The target is a HEPN domain protein from Clostridium.

Target sequence: MVKKKELQKLSDRKLEELKKLYDARFYDSVVEQSGLVVEYGLKASICKNIKKDMYPEYGRYKIHEPEKLIDLANLRNDLELEKSNNIDFFVSWSLLSKWSVNFRYRPIGSSDEKESKEYIKALDDQIGGVHPWIRKHW

Starting minibinder sequence: MTAEERAAAQANKTLHLHADEMPNGDLVRYGKLARGMVDVVNDPALSEAEKKKRLKYLVREALKILRRLGLASEEDERVLGPVAGA

Structure prediction before any mutation:
Amino acid sequence: MVKKKELQKLSDRKLEELKKLYDARFYDSVVEQSGLVVEYGLKASICKNIKKDMYPEYGRYKIHEPEKLIDLANLRNDLELEKSNNIDFFVSWSLLSKWSVNFRYRPIGSSDEKESKEYIKALDDQIGGVHPWIRKHW
Amino acid sequence: MTAEERAAAQANKTLHLHADEMPNGDLVRYGKLARGMVDVVNDPALSEAEKKKRLKYLVREALKILRRLGLASEEDERVLGPVAGA
């Protein structure tokens, strides 16, 4: 029951929040929340695909997994093409598609600066970033 | 294709086949090595000798990761091994 435009804003805002969390050295929080950038963005793309202003919050739409969200957004062909043509994107997607809501239960100190930076780069990189790619499809 | 170019192609094929089986740190590092191989192959400023030397290093490091993870196939060993050891 969230508007498509709000999901777009949440995705953009979450990415900026991750950068602030990184600057404050909250590396576990960066990794834990990184998948939300993808989830919000792909849910906005799903709204576009089904031609609705509101995200359906029932049945098959109550999911978090990036691979499942891609299918609901009808982006499988676009995703596989980008993965084939862009090694940096392939690695970024591989990293982010392993993200789980269960990361919130990882012990404190499970992530370091290097891992946090890798997740932000996987989202935000000019060449291989998943977030700029998703923005082209929402 | 040279043996080094064939090795770069094989290493990239292995990335696509096995990325989901790599721990995240190894995935990122292997990905950087695979991208480095493509960059070296396509760099017009490098002599053939410089390309060969850089590719040897990159292939060796990629093969070390594959071996440590138990992901090196017979084809990986056949194609990458000579370049990594040469």
């Amino acid at each position: 029951m969230v508007k498509k435009k709000e999901l777009q804003k949440l995705s953009d805002r979450k990415l900026e929040e991750l950068k602030k969390l990184y600057d404050a050295r909250f590396y576990d929080s960066v990794v834990e929340q990184s998948g939300l950038v993808v989830e919000y963005g792909l849910k906005a793309s799903i709204c576009k695909n089904i031609k609705k202003d509101m995200y359906p919050e029932y049945g098959r739409y109550k999911i978090h997994e990036p691979e499942k969200l891609i299918d609901l957004a009808n982006l499988r062909n676009d995703l596989e093409l980008e993965k084939s043509n862009n090694i940096d994107f392939f690695v970024s997607w591989s990293l982010l598609s392993k993200w789980s809501v269960n990361f919130r239960y990882r012990p404190i100190g499970s992530s370091d600066e290097k891992e946090s930076k890798e997740y932000i780069k996987a989202l935000d990189d000019q060449i291989g970033g998943v977030h700029p790619w998703i923005r082209k499809h929402w | 294709m040279t043996a080094e170019e064939r090795a770069a192609a094989q290493a990239n094929k292995t990335l696509h086949l096995h990325a989901d089986e790599m721990p995240n740190g190894d995935l990122v590092r292997y990905g950087k090595l695979a991208r480095g191989m493509v960059d070296v192959v396509n760099d017009p400023a490098l002599s053939e000798a410089e390309k060969k030397k850089r590719l040897k290093y990159l292939v060796r490091e990629a093969l070390k990761i594959l071996r440590r993870l138990g992901l090196a196939s017979e084809e990986d060993e056949r194609v990458l091994g000579p370049v990594a050891g040469a």

All structures and binding outcomes here are computed predictions, not measurements.

Binding to the target under N24T+L27F is predicted to be severely impaired. In the reference, at this point the starting design, Asn24 on binder helix 2 packs against target Leu95 and hydrogen-bonds to target Tyr119, while binder Leu27 rests on target Ser94. Threonine branches closer to the backbone than asparagine, and phenylalanine is bulkier than leucine. The variant has no reliable placement on the target, and this round cannot separate the two mutations.

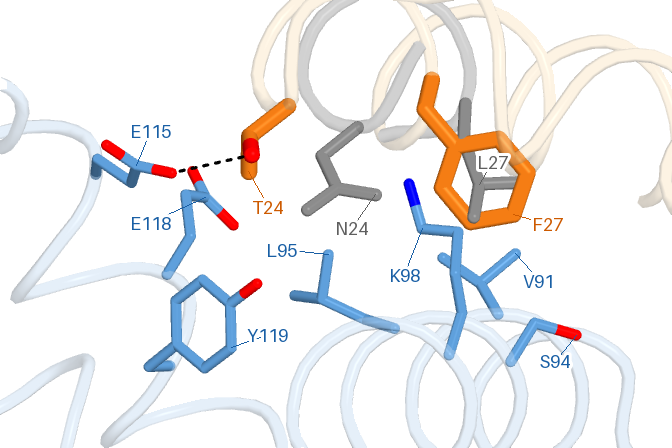
N24T+L27F near target Ser94, Leu95 and Tyr119, with old side chains in gray, new ones in orange and target residues in blue. Here and below, any dashes link polar atoms that lie close in one sampled model; the text goes by what most predictions agree on, which may be fewer bonds.

With V28Q, predicted binding comes out far weaker than for the reference. Val28, on binder helix 2, packs against target Glu118, and with glutamine the complex no longer takes a dependable shape. Although the neighbor is charged, this spot may suit a compact nonpolar side chain better than a long polar one.

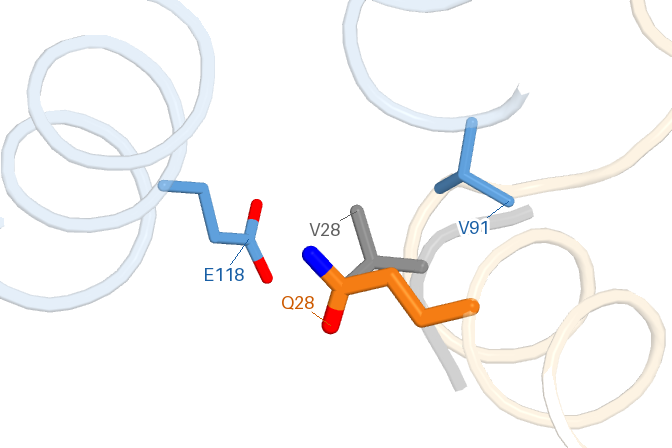
V28Q with target Val91 and Glu118.

The L15Y variant, modelled in complex with the target, is seemingly a much weaker binder. Leu15, on binder helix 1, lies against target Phe90. Tyrosine could in principle stack on that ring, but no convincing arrangement emerges, perhaps because its rigid ring cannot fit where leucine does.

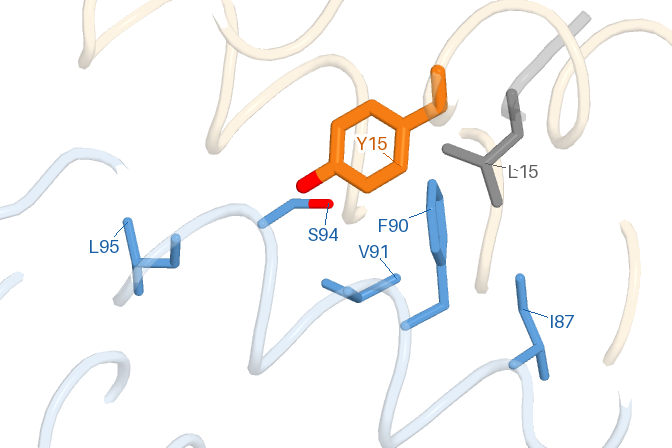
L15Y with target Ile87, Phe90 and Val91.

Binding under R35D is expected to be badly impaired. Arg35, on binder helix 2, packs against target Ile87 and forms a salt bridge with target Asp88. Aspartate offers little surface for packing and would bring a negative charge toward another, which plausibly explains why the variant finds no settled position.

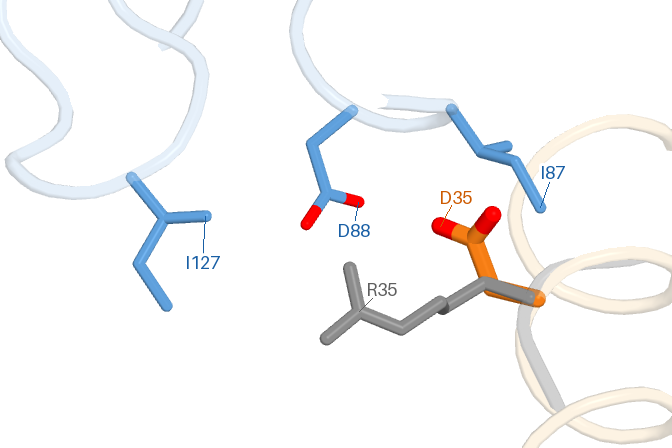
R35D, laid onto the earlier design's pose, with target Ile87 and Asp88.

With A34K, computed binding falls far below that of the reference. Ala34, on binder helix 2, only grazes target Ile87, yet with lysine the docking becomes uncertain. A long, charged side chain may be hard to accommodate beside this hydrophobic residue.

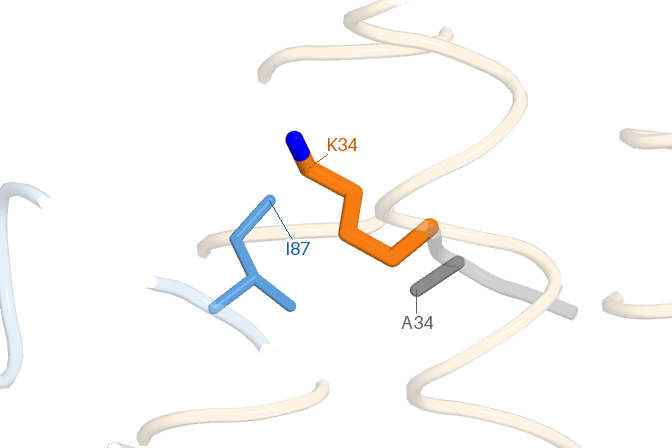
A34K with target Ile87.

The modelled L15F variant appears to be a much weaker binder. The binder's leucine contact with target Phe90 gives way to an unresolved interface. Phenylalanine lacks tyrosine's hydroxyl and also fares badly, so the ring's size or shape is a likelier problem than polarity.

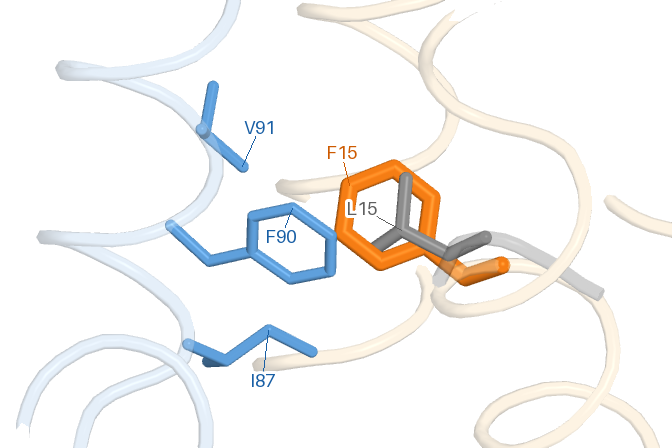
L15F with target Ile87, Phe90 and Val91.

Binding under N24T alone is predicted to improve. Binder Thr24 keeps the packing on target Leu95 and hydrogen-bonds to target Glu115 in place of Tyr119, while binder Leu27 gains packing on target Val91. Threonine seems well suited here, with a methyl group for the nonpolar neighbor and a hydroxyl for the carboxylate. The result also points to L27F as the liability in the first round, at least in that pairing. N24T is carried forward in the new reference.

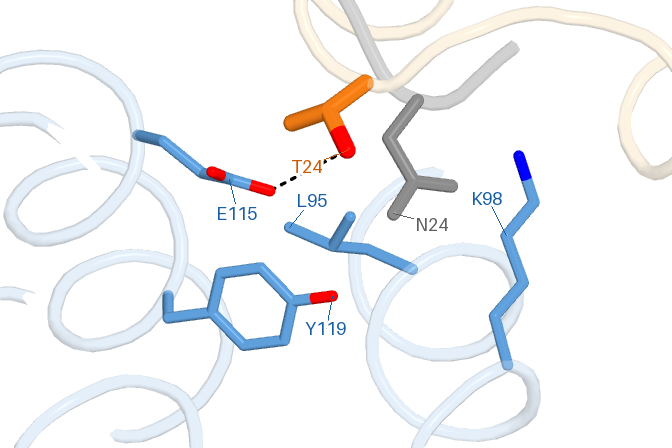
N24T with target Leu95, Glu115 and Tyr119.

With K32L, predicted binding comes out weaker than for the reference. Lys32, on binder helix 2, sits near target Lys121, so removing its positive charge might look helpful. Leucine, however, makes no lasting contact with the target. The contacts do not explain the decline, and Lys32 stays.

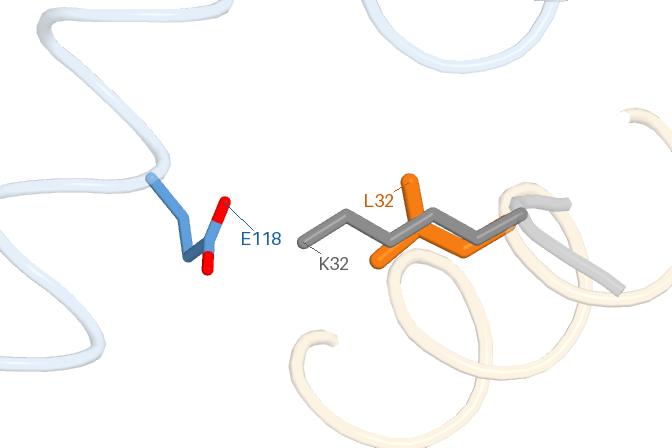
K32L with target Glu118.

The L27M variant, modelled with the target, looks like a far weaker binder. Binder Leu27 now packs against target Val91, Ser94 and Leu95, whereas the methionine variant cannot be placed with confidence. Both side chains are hydrophobic, which suggests that leucine's branched shape matters more than nonpolar character alone.

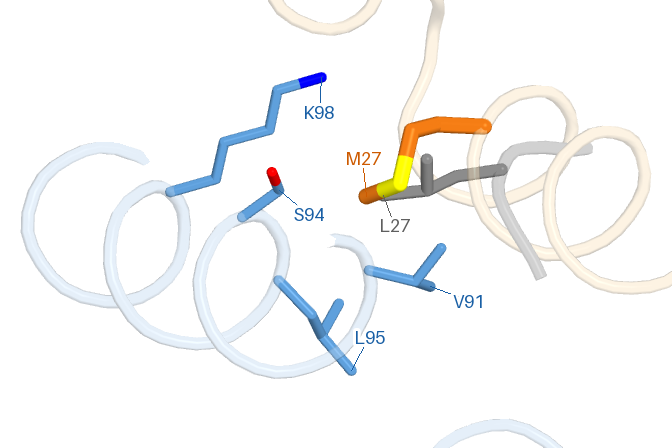
L27M with target Val91, Ser94, Leu95 and Lys98.

Binding under L15V+R35K is computed to be severely impaired. In the reference, binder Leu15 packs on target Phe90 and Val91, and binder Arg35 engages target Ile87 and Asp88. Valine shortens the first side chain, while lysine keeps the second one's charge but loses its guanidinium group. No trustworthy complex results, and either mutation could be responsible.

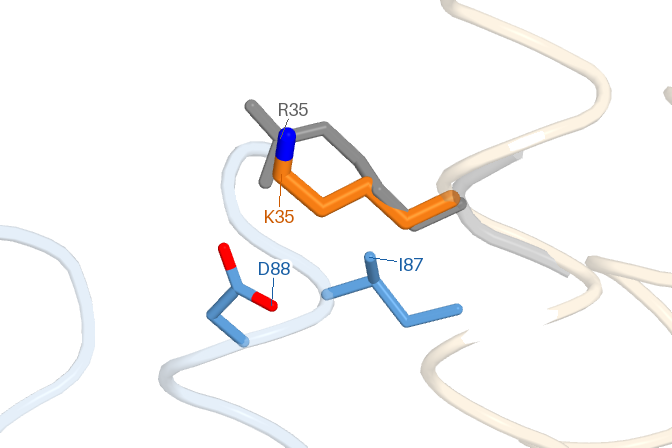
R35K with target Ile87 and Asp88.

With V28H, expected binding is much weaker than for the reference. Swapping binder Val28 for histidine gives no well-defined interface in place of its packing on target Glu118. Like glutamine, histidine is larger and more polar than valine, and these rounds cannot tell which property hurts.

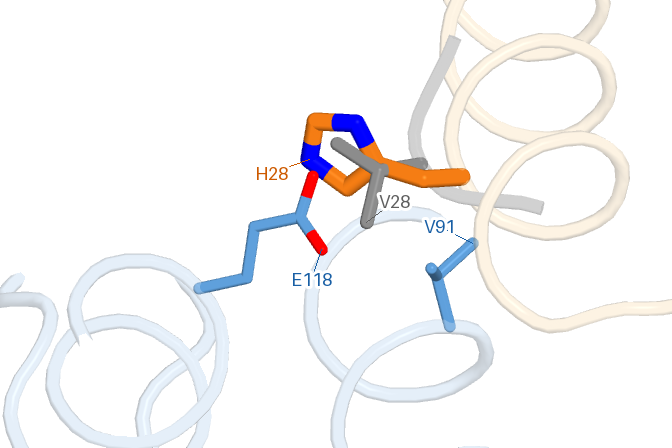
V28H with target Val91 and Glu118.

The modelled L15I variant is seemingly a much weaker binder. Isoleucine matches binder Leu15 in size and hydrophobicity but branches nearer the backbone, and it leaves the binder's position in doubt. The surface formed by target Phe90 and Val91 appears to select for shape, although isoleucine's lower helix propensity could contribute.

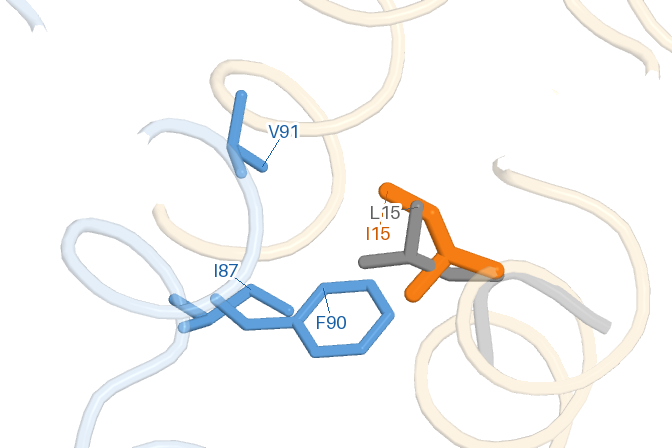
L15I with target Ile87, Phe90 and Val91.

Binding under L15F, this time in the presence of Thr24, is again predicted to be badly impaired. Where binder Leu15 packs on target Phe90 and Val91, phenylalanine yields no credible fit. The gain at binder position 24 evidently does not make up for a ring here.

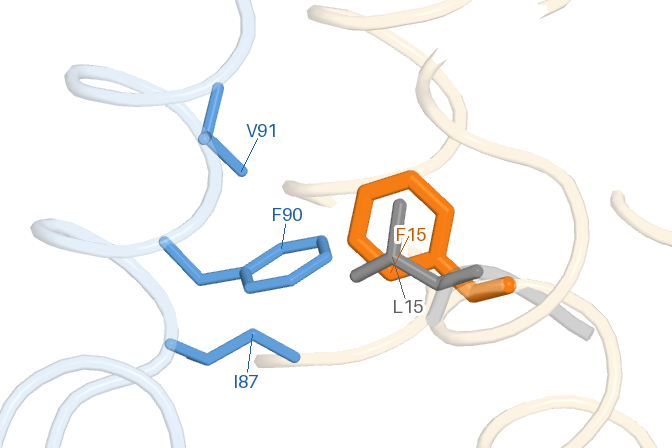
L15F beside target Ile87, Phe90 and Val91.

With P82A, predicted binding comes out far stronger than for the reference. Position 82 lies in binder helix 4, and neither proline nor alanine keeps contact with the target. Binder Leu27 even loses its packing on target Ser94, so the contacts do not account for the gain. Proline lacks a backbone amide hydrogen and tends to disrupt helices, so alanine may steady the binder's own fold. P82A joins N24T in the reference.

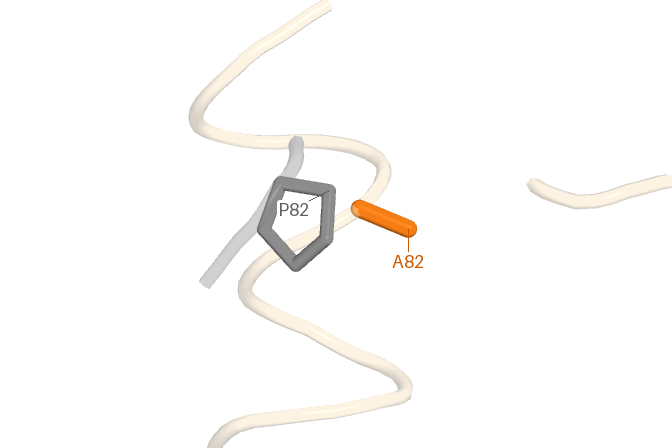
P82A, with no target residue close enough to be drawn.

The H16R+A34V variant, modelled in complex with the target, is seemingly a stronger binder. On binder helix 1, Arg16 keeps the packing that histidine made on target Phe90 and adds a hydrogen bond to the backbone of target Lys83, a natural use of arginine's long chain and polar tip. Binder Val34, like the alanine before it, only brushes target Ile87. Binder Val38 regains the packing on Ile87 that it had in the starting design, while binder Asn12 stops packing there. The new hydrogen bond is an appealing explanation, but neither mutation is tested alone. Both enter the reference.

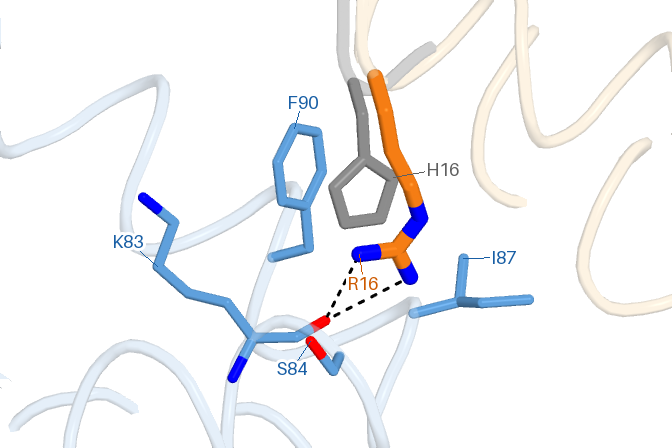
H16R with target Lys83, Ile87 and Phe90.

Binding under D20E is predicted to be essentially preserved. Asp20, on binder helix 1, makes only marginal contact with target Lys98, and so does glutamate. The extra reach brings no salt bridge despite the opposite charges, and the reference keeps Asp20.

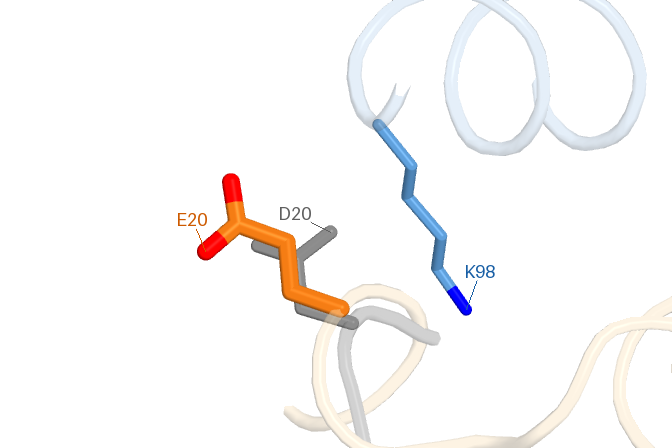
D20E with target Lys98.

With N12D+R35K, computed binding is about equal to that of the reference. On binder helix 1, Asp12 skims target Ile87 just as asparagine does. Binder Lys35 retains arginine's packing on target Ile87 and Asp88 but not its salt bridge, which therefore seems dispensable in this setting. That makes L15V the likelier cause of the drop with L15V+R35K, though the reference has changed since then. Neither N12D nor R35K is kept.

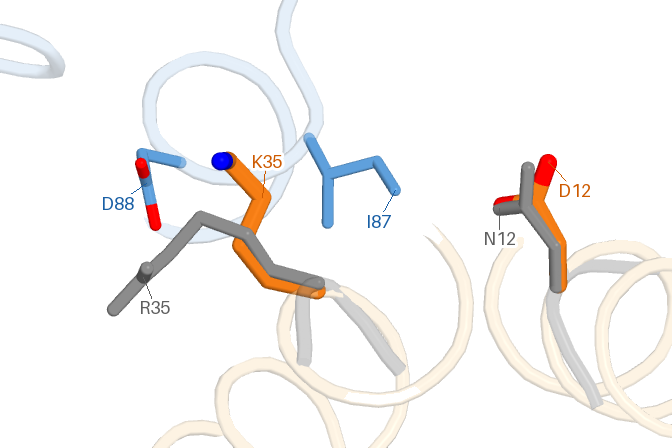
N12D+R35K with target Ile87 and Asp88.

The best design overall is N24T+P82A+H16R+A34V. It is predicted to bind far better than the starting design, and its interface is modelled with confidence.

Final sequence: MTAEERAAAQANKTLRLHADEMPTGDLVRYGKLVRGMVDVVNDPALSEAEKKKRLKYLVREALKILRRLGLASEEDERVLGAVAGA

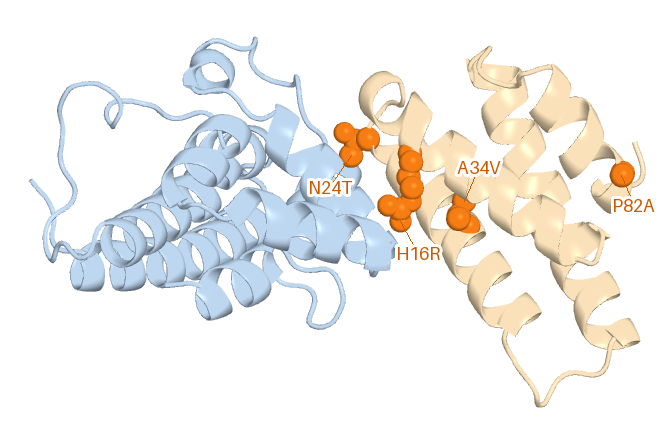
The whole final complex, with the target in pale blue, the binder in pale orange and the side chains that differ from the start as orange spheres.

The predictions favor a binder whose first two helices fit closely over the target's hydrophobic Ile87, Phe90, Val91 and Leu95. Leucine is preferred at binder position 15, against target Phe90 and Val91, and at binder position 27, against Val91. Aromatic or beta-branched residues at 15, and methionine or probably phenylalanine at 27, are best avoided. Binder position 28 favors compact valine over glutamine or histidine against target Glu118. Binder Ala19 and Val38, never varied, add packing on target Phe90 and Ile87 respectively, and Ala19 also makes a backbone hydrogen bond to target Lys98.

Around this core, the predictions favor threonine at binder position 24, serving target Leu95 and Glu115. They support arginine at binder position 16, reaching the backbone of target Lys83, as tested together with Val34. Binder position 34 suits a small nonpolar residue rather than lysine. Position 35 suits a long, positive side chain along target Ile87 and Asp88, where aspartate is strongly disfavored. Binder Lys32 is preferred to leucine despite the nearby like charge, while positions 12 and 20 appear to tolerate conservative changes. Away from the interface, the predictions strongly favor alanine over proline at binder position 82.